The target was a Kazal-like domain-containing protein from Roseibacillus sp.

Target sequence, possibly a single domain: MAAAAGVNILQQGKCLLEGECNTNADCDAADYCFSEDGCNRQGVCQPRPQFCTREFRPVCGCDGRTYSNACAAARAGVNVASEGECPLVRGP

Starting nanobody, numbered sequentially along the chain: QVQLQESGGGLVQPGGSLRLSCAASGSPKGIASNGWYRQAPGKQREQVATIVSHGVALYADSVKGRFTISRDNAKNTVYLQMNSLKPEDTAVYYCNAYIFESGGSPGISWGQGTQVTVSS

Backbone model:
């Protein structure tokens, strides 16, 4: 449902449930579409961290890239597919 | 399953200090990091500080040297010590936790917010 149905999205009411999203494009540029249920799922807009520590607790992002920690994935606007480094991709 | 409760906000004069607390309850196992964000009226939310479970902390440039984030693992509580407060620090302060437990889904929990007002 679109918030543009005759009302302002922030204060005037809206058609969509506030903060819901299907992709990052549904959120402000400083936010991303966070989903607890993994990749390619409906989520809630969450702020991107502006800075992260260098702690090494790797996660595999839904984009197939390994991030040094969950904060780094969130900063990139990428949901976490699994803990740990992404599996090696080696075909026959 | 992790619930966060902020406290310690209030009205303070410029140059004063406040200490915010963020107590975690429920199942705090798996918290990978905690953070503080703030939002002033008419502004976007901004990250103020973050701390990982090992105690490493980072701060926004606007608060470095004035604010200190710390964590008491025994009490499952994160603190934000705010010194040398300025009117521009006036905002609602929110704590959060990034949860990443083995075999489970990643999660983010937020507190309800606590108002800090710095007024001359």
């Amino acid at each position: 449902m679109a918030a543009a149905a005759g009302v302002n999205i922030l204060q005037q009411g809206k058609c969509l449930l506030e903060g819901e999203c299907n992709t990052n494009a549904d959120c402000d540029a400083a936010d991303y579409c966070f989903s607890e249920d993994g990749c390619n799922r409906q989520g809630v807009c969450q702020p991107r961290p502006q800075f992260c520590t260098r702690e090494f607790r790797p996660v595999c992002g839904c984009d197939g890239r390994t991030y040094s920690n969950a904060c780094a994935a969130a900063r990139a606007g990428v949901n976490v597919a699994s803990e740990g480094e992404c599996p090696l991709v080696r075909g026959p | 399953q992790v619930q966060l409760q902020e406290s310690g906000g209030g009205l303070v004069q410029p140059g004063g200090s406040l200490r915010l607390s963020c107590a975690a309850s429920g199942s705090p196992k798996g918290i990978a990091s905690n953070g503080w964000y703030r939002q002033a009226p008419g502004k976007q939310r901004e990250q103020v500080a973050t701390i990982v479970s090992h105690g490493v902390a980072l701060y926004a440039d606007s608060v470095k040297g004035r604010f200190t984030i710390s964590r008491d693992n025994a009490k499952n509580t994160v603190y934000l010590q705010m010194n040398s407060l300025k009117p521009e620090d006036t905002a609602v302060y929110y704590c959060n936790a990034y949860i990443f437990e083995s075999g489970g889904s990643p999660g983010i929990s937020w507190g309800q917010g606590t108002q800090v007002t710095v007024s001359s």

The structures and binding effects described here, however plausible, were computed rather than measured.

## Round 1: Val52Ser

Val52Ser, in CDR2, increased predicted affinity. Valine had lain against target Thr53 and Glu55, whereas serine touched only Thr53. The neighboring binder Ser53 gained a hydrogen bond to target Glu55, and binder Tyr98 reached target Cys71, although a few other contacts lapsed. A small polar side chain probably suited this polar patch better than a branched hydrophobic one. The variant became the parent sequence.

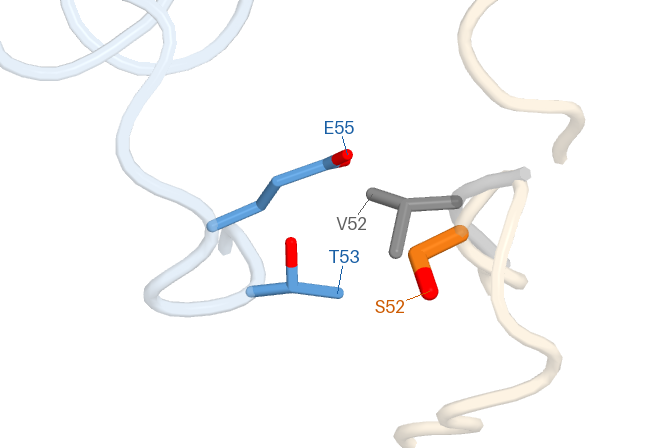
Val52Ser beside target Thr53 and Glu55, with the old side chain in gray, the new one in orange and target residues in blue. In every panel, a dashed line is a polar contact in that particular model; a bond that most other predictions lack is treated as absent in the text.

## Round 2: Thr50Arg + Ser105Arg

Thr50Arg + Ser105Arg was predicted to be highly deleterious. In the parent sequence, CDR2 Thr50 rested against target Phe51 and CDR3 Ser105 grazed target Glu36. The variant could not be placed reliably. A long, charged arginine may have fitted badly beside Phe51, but neither substitution was tested alone.

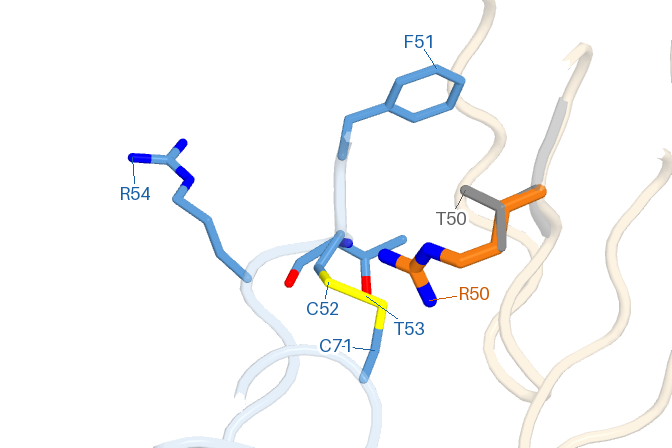
Thr50Arg near target Phe51, Cys52 and Thr53, with the variant overlaid on the parent pose.

## Round 3: Ser53Lys

Ser53Lys gave a poorer predicted binder. The CDR2 serine had hydrogen-bonded to target Glu55, and with lysine no dependable binding arrangement emerged. Pairing lysine with glutamate looks attractive, but its length, or the nearby positive charge of target Arg57, may have interfered.

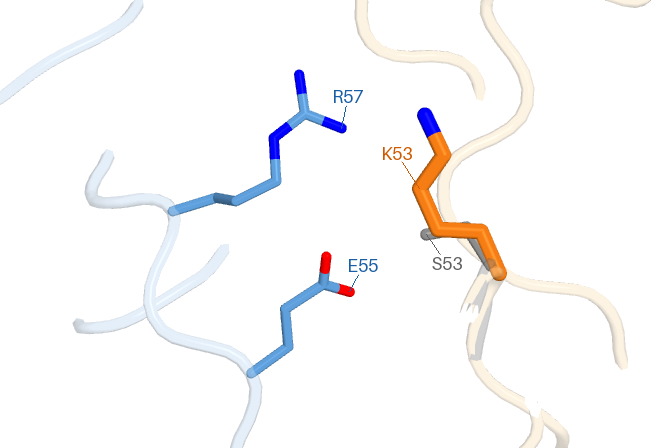
Ser53Lys with target Glu55 and Arg57.

## Round 4: Thr50Met + His54Lys + Leu58Trp

Predicted affinity decreased with the CDR2 substitutions Thr50Met + His54Lys + Leu58Trp. Methionine reached beyond target Phe51 to Cys52, Thr53 and Cys71. However, lysine lost the histidine's hydrogen bond to target Glu55, and tryptophan kept target Phe51 but lost Thr53. Binder Gln47 also gave up a backbone hydrogen bond to target Gln50. The added bulk may have disturbed the fit around Phe51, so the parent sequence stayed.

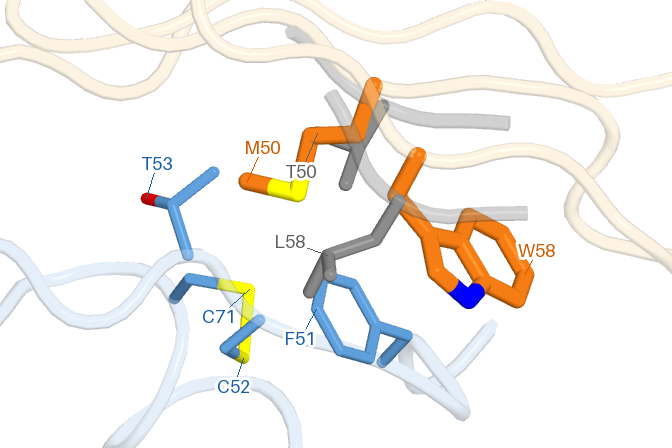
Thr50Met and Leu58Trp around target Phe51, Cys52, Thr53 and Cys71.

## Round 5: Ser52Leu

Ser52Leu was predicted to be severely damaging. Serine had sat against target Thr53, while leucine left the complex without a trustworthy model. Together with the earlier valine, this suggested little room for hydrophobic bulk at binder position 52.

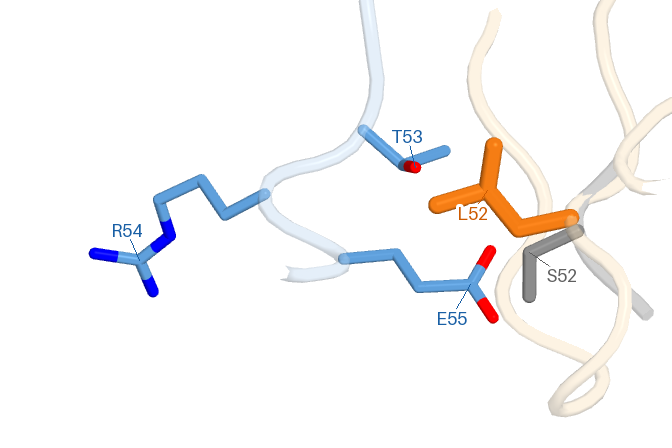
Ser52Leu near target Thr53, Arg54 and Glu55, with the variant superimposed on the parent pose.

## Round 6: Lys29Tyr + Ala32Leu

The CDR1 pair Lys29Tyr + Ala32Leu was predicted to be neutral. Binder position 29 made no consistent target contact with either side chain, and leucine leaned on target Arg57 just as alanine had. The larger residues found no new partners, and the pair was not kept.

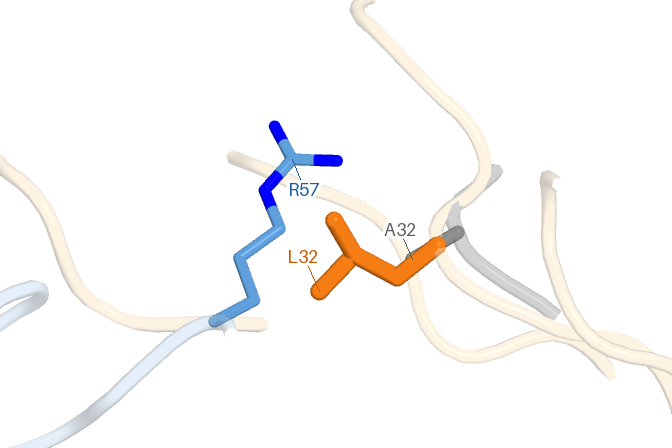
Ala32Leu next to target Arg57.

## Round 7: Ser52Arg + Tyr98Gln

Ser52Arg + Tyr98Gln produced a much poorer predicted binder, with no reliable placement on the target. Binder Ser52 had touched target Thr53, and CDR3 Tyr98 had covered Ala70, Cys71 and Ala74 on the target's helix. Crowding by arginine and loss of the ring from that nonpolar patch were both plausible causes.

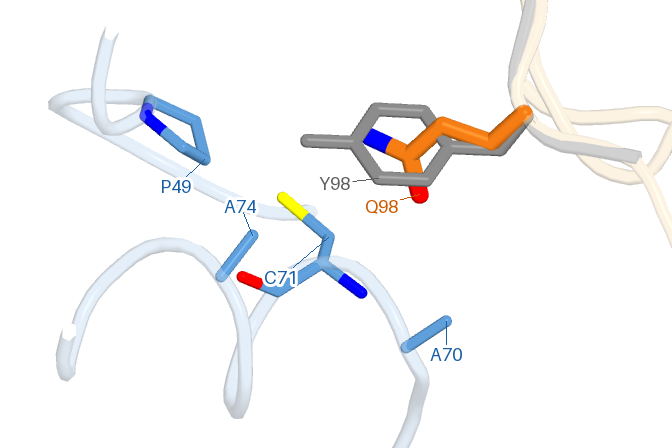
Tyr98Gln near target Pro49, Ala70, Cys71 and Ala74, with the variant overlaid on the parent pose.

## Round 8: Ala32Trp + Thr50Phe + Leu58Trp

Predicted affinity decreased sharply with Ala32Trp + Thr50Phe + Leu58Trp. Binder Ala32 had contacted target Arg57, while binder Thr50 and Leu58 both met target Phe51. The variant's position was uncertain. The large rings may have overfilled the interface, particularly the two sharing Phe51.

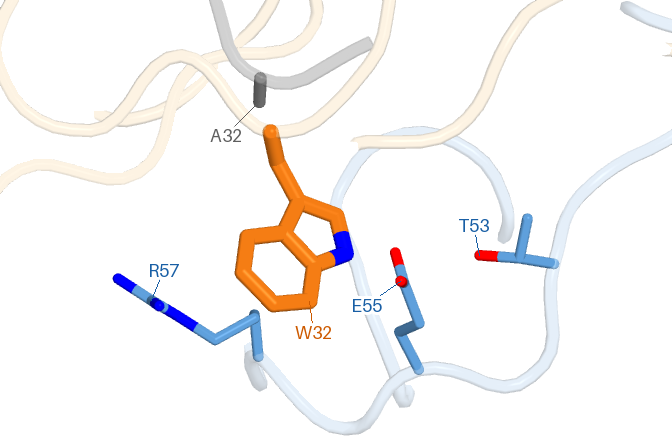
Ala32Trp with target Thr53, Glu55 and Arg57.

## Round 9: His54Tyr

His54Tyr was predicted to be tolerated, with essentially no change. The CDR2 histidine had hydrogen-bonded to target Glu55, and tyrosine simply lay against that residue. The bond therefore seemed dispensable when another ring preserved the contact. The parent sequence kept histidine.

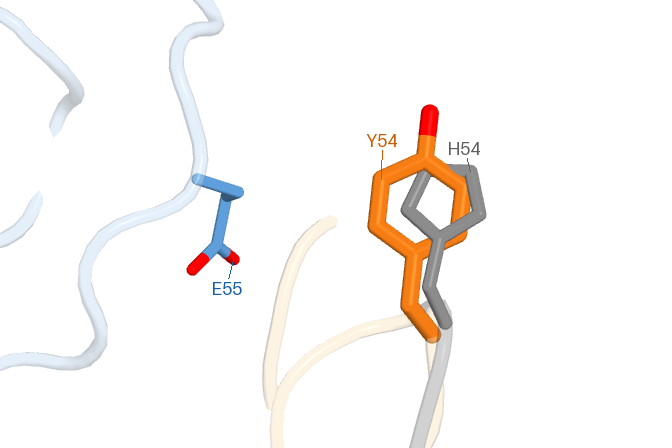
His54Tyr beside target Glu55.

## Round 10: Ala32Gln + Ser52His

Ala32Gln + Ser52His was predicted to be deleterious. The small original side chains had touched target Arg57 and Thr53, respectively, and their replacements gave no convincing complex. This fitted a size limit at binder position 52, though the glutamine could also have contributed.

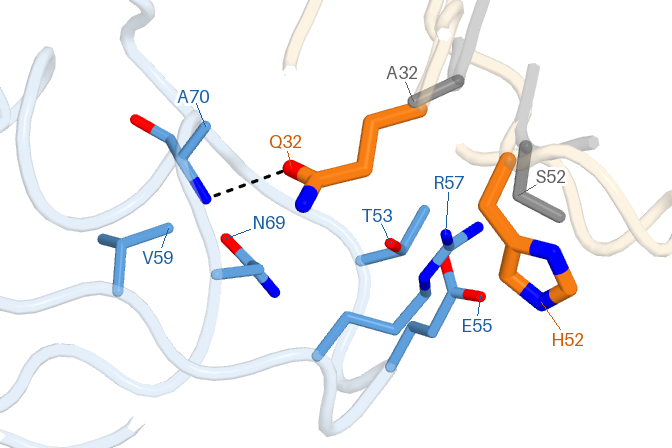
Ala32Gln and Ser52His among target residues including Thr53, Glu55 and Arg57.

## Round 11: Tyr59Trp + Tyr98Phe + Phe100Arg

Tyr59Trp + Tyr98Phe + Phe100Arg made a poorer predicted binder, whose contacts could not be established. Binder Tyr59 had only brushed target Phe51, Tyr98 had covered the target helix, and CDR3 Phe100 had lain against target Val59 and Glu83. Arginine offered a charge partner for Glu83 but removed a ring from beside the valine, one possible cost among these changes.

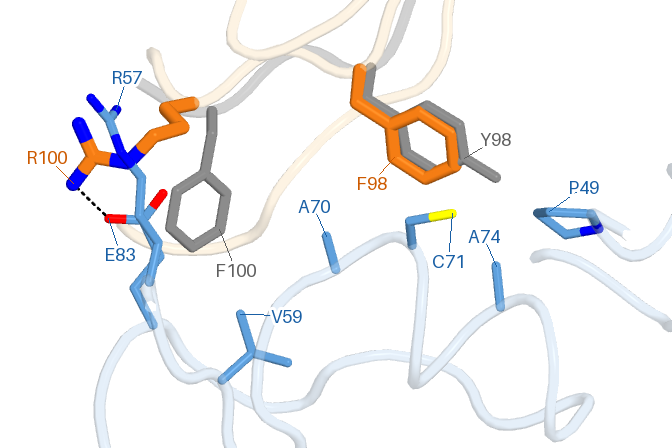
Tyr98Phe and Phe100Arg near target Val59, Ala70, Cys71, Ala74 and Glu83.

## Round 12: Tyr98Thr + Ser102Asn + Ile108Lys

The CDR3 combination Tyr98Thr + Ser102Asn + Ile108Lys was predicted to be very damaging, and no credible arrangement was found. Binder Ser102 had been marginal to target Glu83, but Tyr98 had covered the target helix and Ile108 had met target Phe34. Shrinking one hydrophobic contact and charging another probably cost more than the serine change.

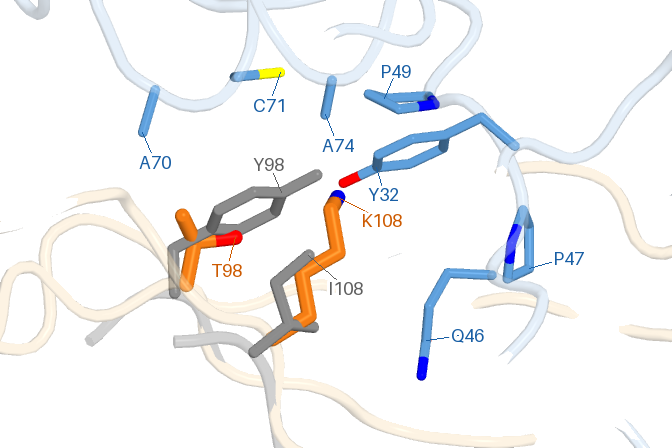
Tyr98Thr and Ile108Lys near target Tyr32, Gln46, Pro47 and Ala74, with the variant laid over the parent pose.

## Round 13: Leu58Glu

Leu58Glu increased predicted affinity greatly. The CDR2 glutamate retained leucine's contacts with target Phe51 and Thr53 and added Cys52. Binder Ser52 took over from Ser53 in hydrogen-bonding to target Glu55, and binder His54 reached target Arg57. Glutamate's methylene groups may have supplied the packing while its carboxylate stayed solvated. No salt bridge appeared, and the contacts only partly explained so large a gain. This variant became the parent sequence.

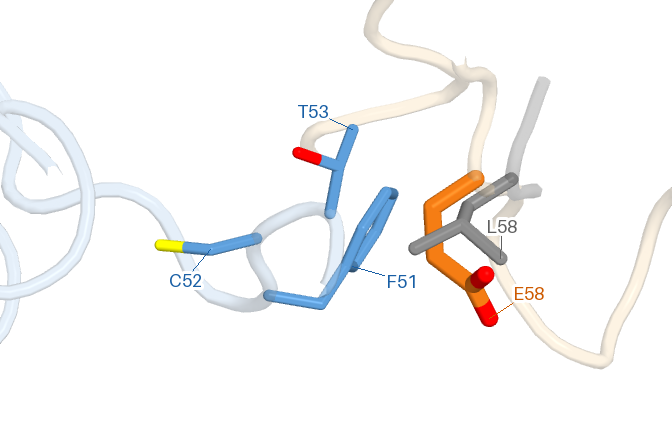
Leu58Glu against target Phe51, Cys52 and Thr53.

## Round 14: Glu58Met + Tyr98Leu + Ile108His

Predicted affinity decreased with Glu58Met + Tyr98Leu + Ile108His. Methionine lost the contact with target Cys52, and leucine kept target Ala70 while exchanging Phe34 for Cys71. Histidine retained target Phe34 and Gln46 and added a hydrogen bond to target Tyr32. That bond did not rescue the combination, possibly because the valuable glutamate was gone.

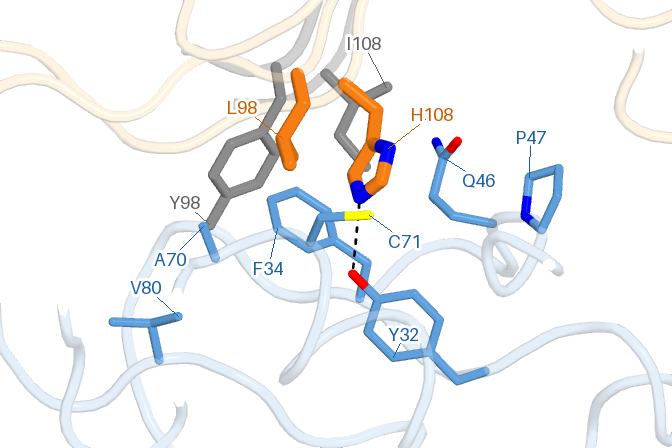
Ile108His and Tyr98Leu near target Tyr32, Phe34, Gln46, Ala70 and Cys71.

## Round 15: Ile108Arg

Ile108Arg alone was predicted to be strongly deleterious. Isoleucine had nestled against target Phe34 and Gln46. Arginine kept Phe34 and hydrogen-bonded to the backbone of target Pro47, but lost Gln46. Across the interface, binder Ser52 lost its bond to target Glu55, and other CDR2 contacts lapsed. A compact hydrophobic residue seemed to seat the nanobody better than a long, charged one.

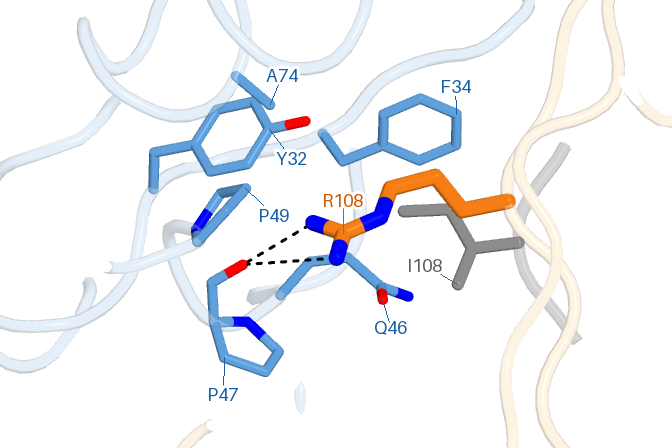
Ile108Arg among target Tyr32, Phe34, Gln46 and Pro47.

## Round 16: Phe100Val

Phe100Val yielded a poorer predicted binder. Phenylalanine had spanned target Val59, Val80 and Glu83, whereas valine no longer reached Val80. Other contacts shifted in both directions. Hydrophobicity alone appeared insufficient here, as the side chain probably also needed enough size to bridge the patch.

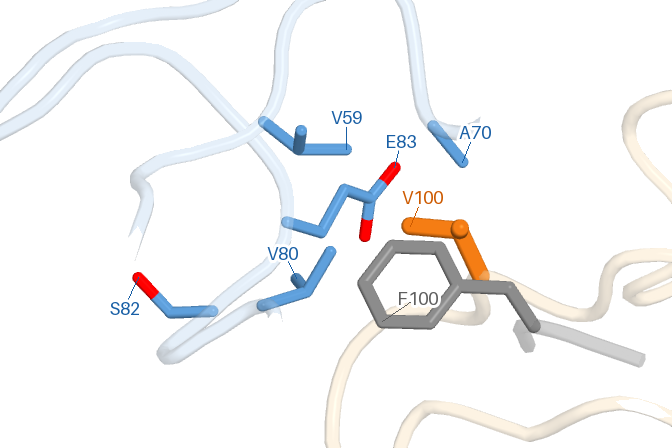
Phe100Val near target Val59, Val80 and Glu83.

## Round 17: Ser102Arg

Ser102Arg was predicted to be neutral and was not adopted. Like the serine, this CDR3 arginine only skimmed target Glu83. Having opposite charges nearby did not produce a salt bridge, perhaps because the position was too exposed.

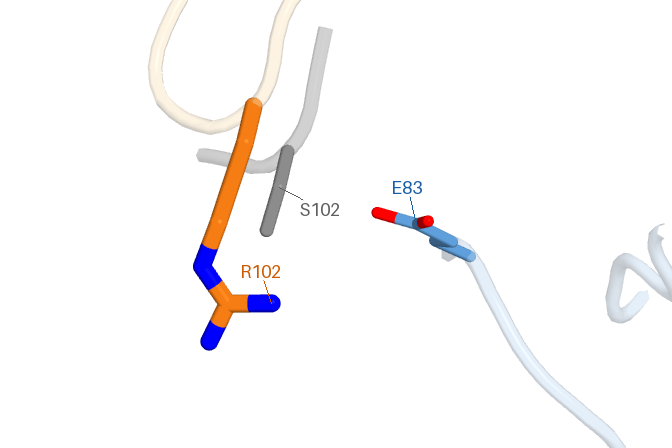
Ser102Arg near target Glu83.

## Round 18: Ser33Phe + Phe100Trp

Ser33Phe + Phe100Trp was predicted to be advantageous. CDR1 Ser33 had made no lasting target contact, but phenylalanine reached target Pro49, Ala70 and Cys71, while binder Tyr98 withdrew from Ala70. Tryptophan kept target Val80 and Glu83 and traded Val59 for Ser82. Both rings plausibly buried more surface, although their contributions could not be separated. The pair entered the parent sequence.

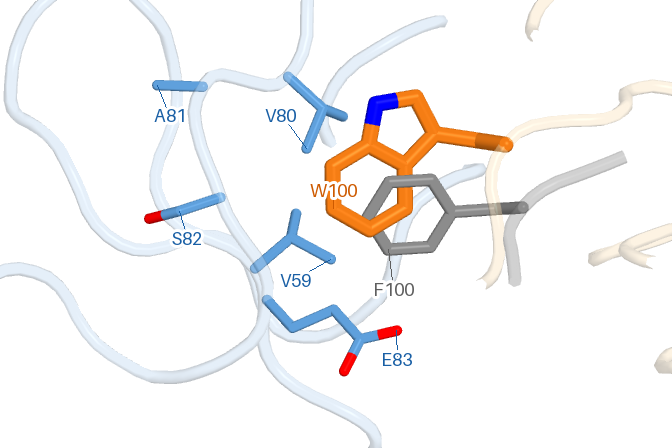
Phe100Trp near target Val59, Val80, Ser82 and Glu83.

## Round 19: Tyr59Arg + Pro106Ile + Gly107Asn

Predicted affinity increased with Tyr59Arg + Pro106Ile + Gly107Asn. In CDR3, Pro106 had touched target Glu36, and isoleucine instead met Val80, a natural hydrophobic partner. Binder position 59 stayed peripheral to target Phe51, as did position 107 to target Phe34 and Glu36. Binder Tyr98 left target Phe34, reached Ala74 and hydrogen-bonded to Tyr32. A resettled CDR3 may explain the gain, but no substitution was isolated. All three were kept.

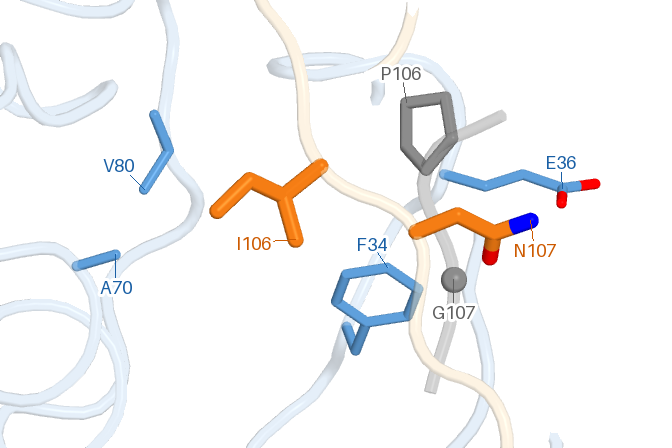
Pro106Ile and Gly107Asn near target Phe34, Glu36 and Val80.

## What the predictions favored

The best design carried Ser33Phe + Val52Ser + Leu58Glu + Tyr59Arg + Phe100Trp + Pro106Ile + Gly107Asn. It was a far better predicted binder than the starting nanobody, with a confidently modelled interface.

Final sequence: QVQLQESGGGLVQPGGSLRLSCAASGSPKGIAFNGWYRQAPGKQREQVATISSHGVAERADSVKGRFTISRDNAKNTVYLQMNSLKPEDTAVYYCNAYIWESGGSINISWGQGTQVTVSS

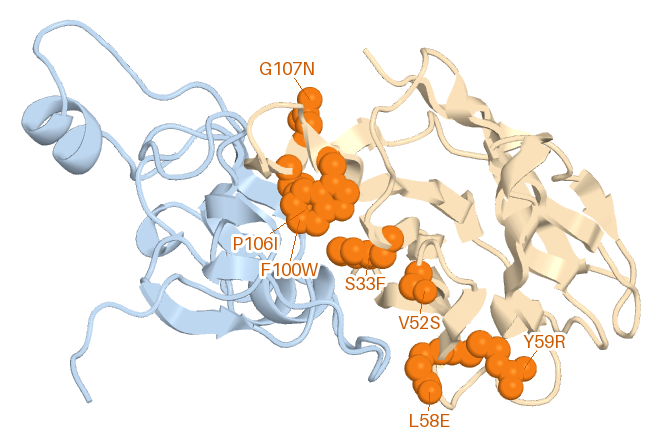
The final complex, with the target in pale blue, the binder in pale orange and side chains that differ from the start as orange spheres.

Around the target's Phe51 to Arg57 loop, the predictions favored modest size and polarity. Serine at binder position 52 hydrogen-bonded to target Glu55, while threonine at 50 and glutamate at 58 lay against target Phe51. Ser52 and Glu58 were the gains shown by single substitutions.

On the target's nonpolar patches, the favored design used rings and branched hydrophobic side chains. Binder Phe33 covered target Pro49, Ala70 and Cys71, and Tyr98 met target Ala74 and Tyr32. Binder Trp100 and Ile106 shared target Val80, and Ile108 sat against target Phe34 and Gln46.

The nanobody framework, never varied, also carried the modelled interface. Its Gln47 hydrogen-bonded to the backbone of target Gln50 and Phe51, its Arg45 formed a salt bridge with target Asp31, and its Trp110 hydrogen-bonded to target Gln46.

The predictions argued against bulk at binder position 52, lysine at 53, a small residue at 100 and positive charge at 108. Enlarging position 50 or replacing Tyr98 also fared badly, though both were tried only in combinations. Adding a positive charge near a target glutamate never raised predicted affinity by itself.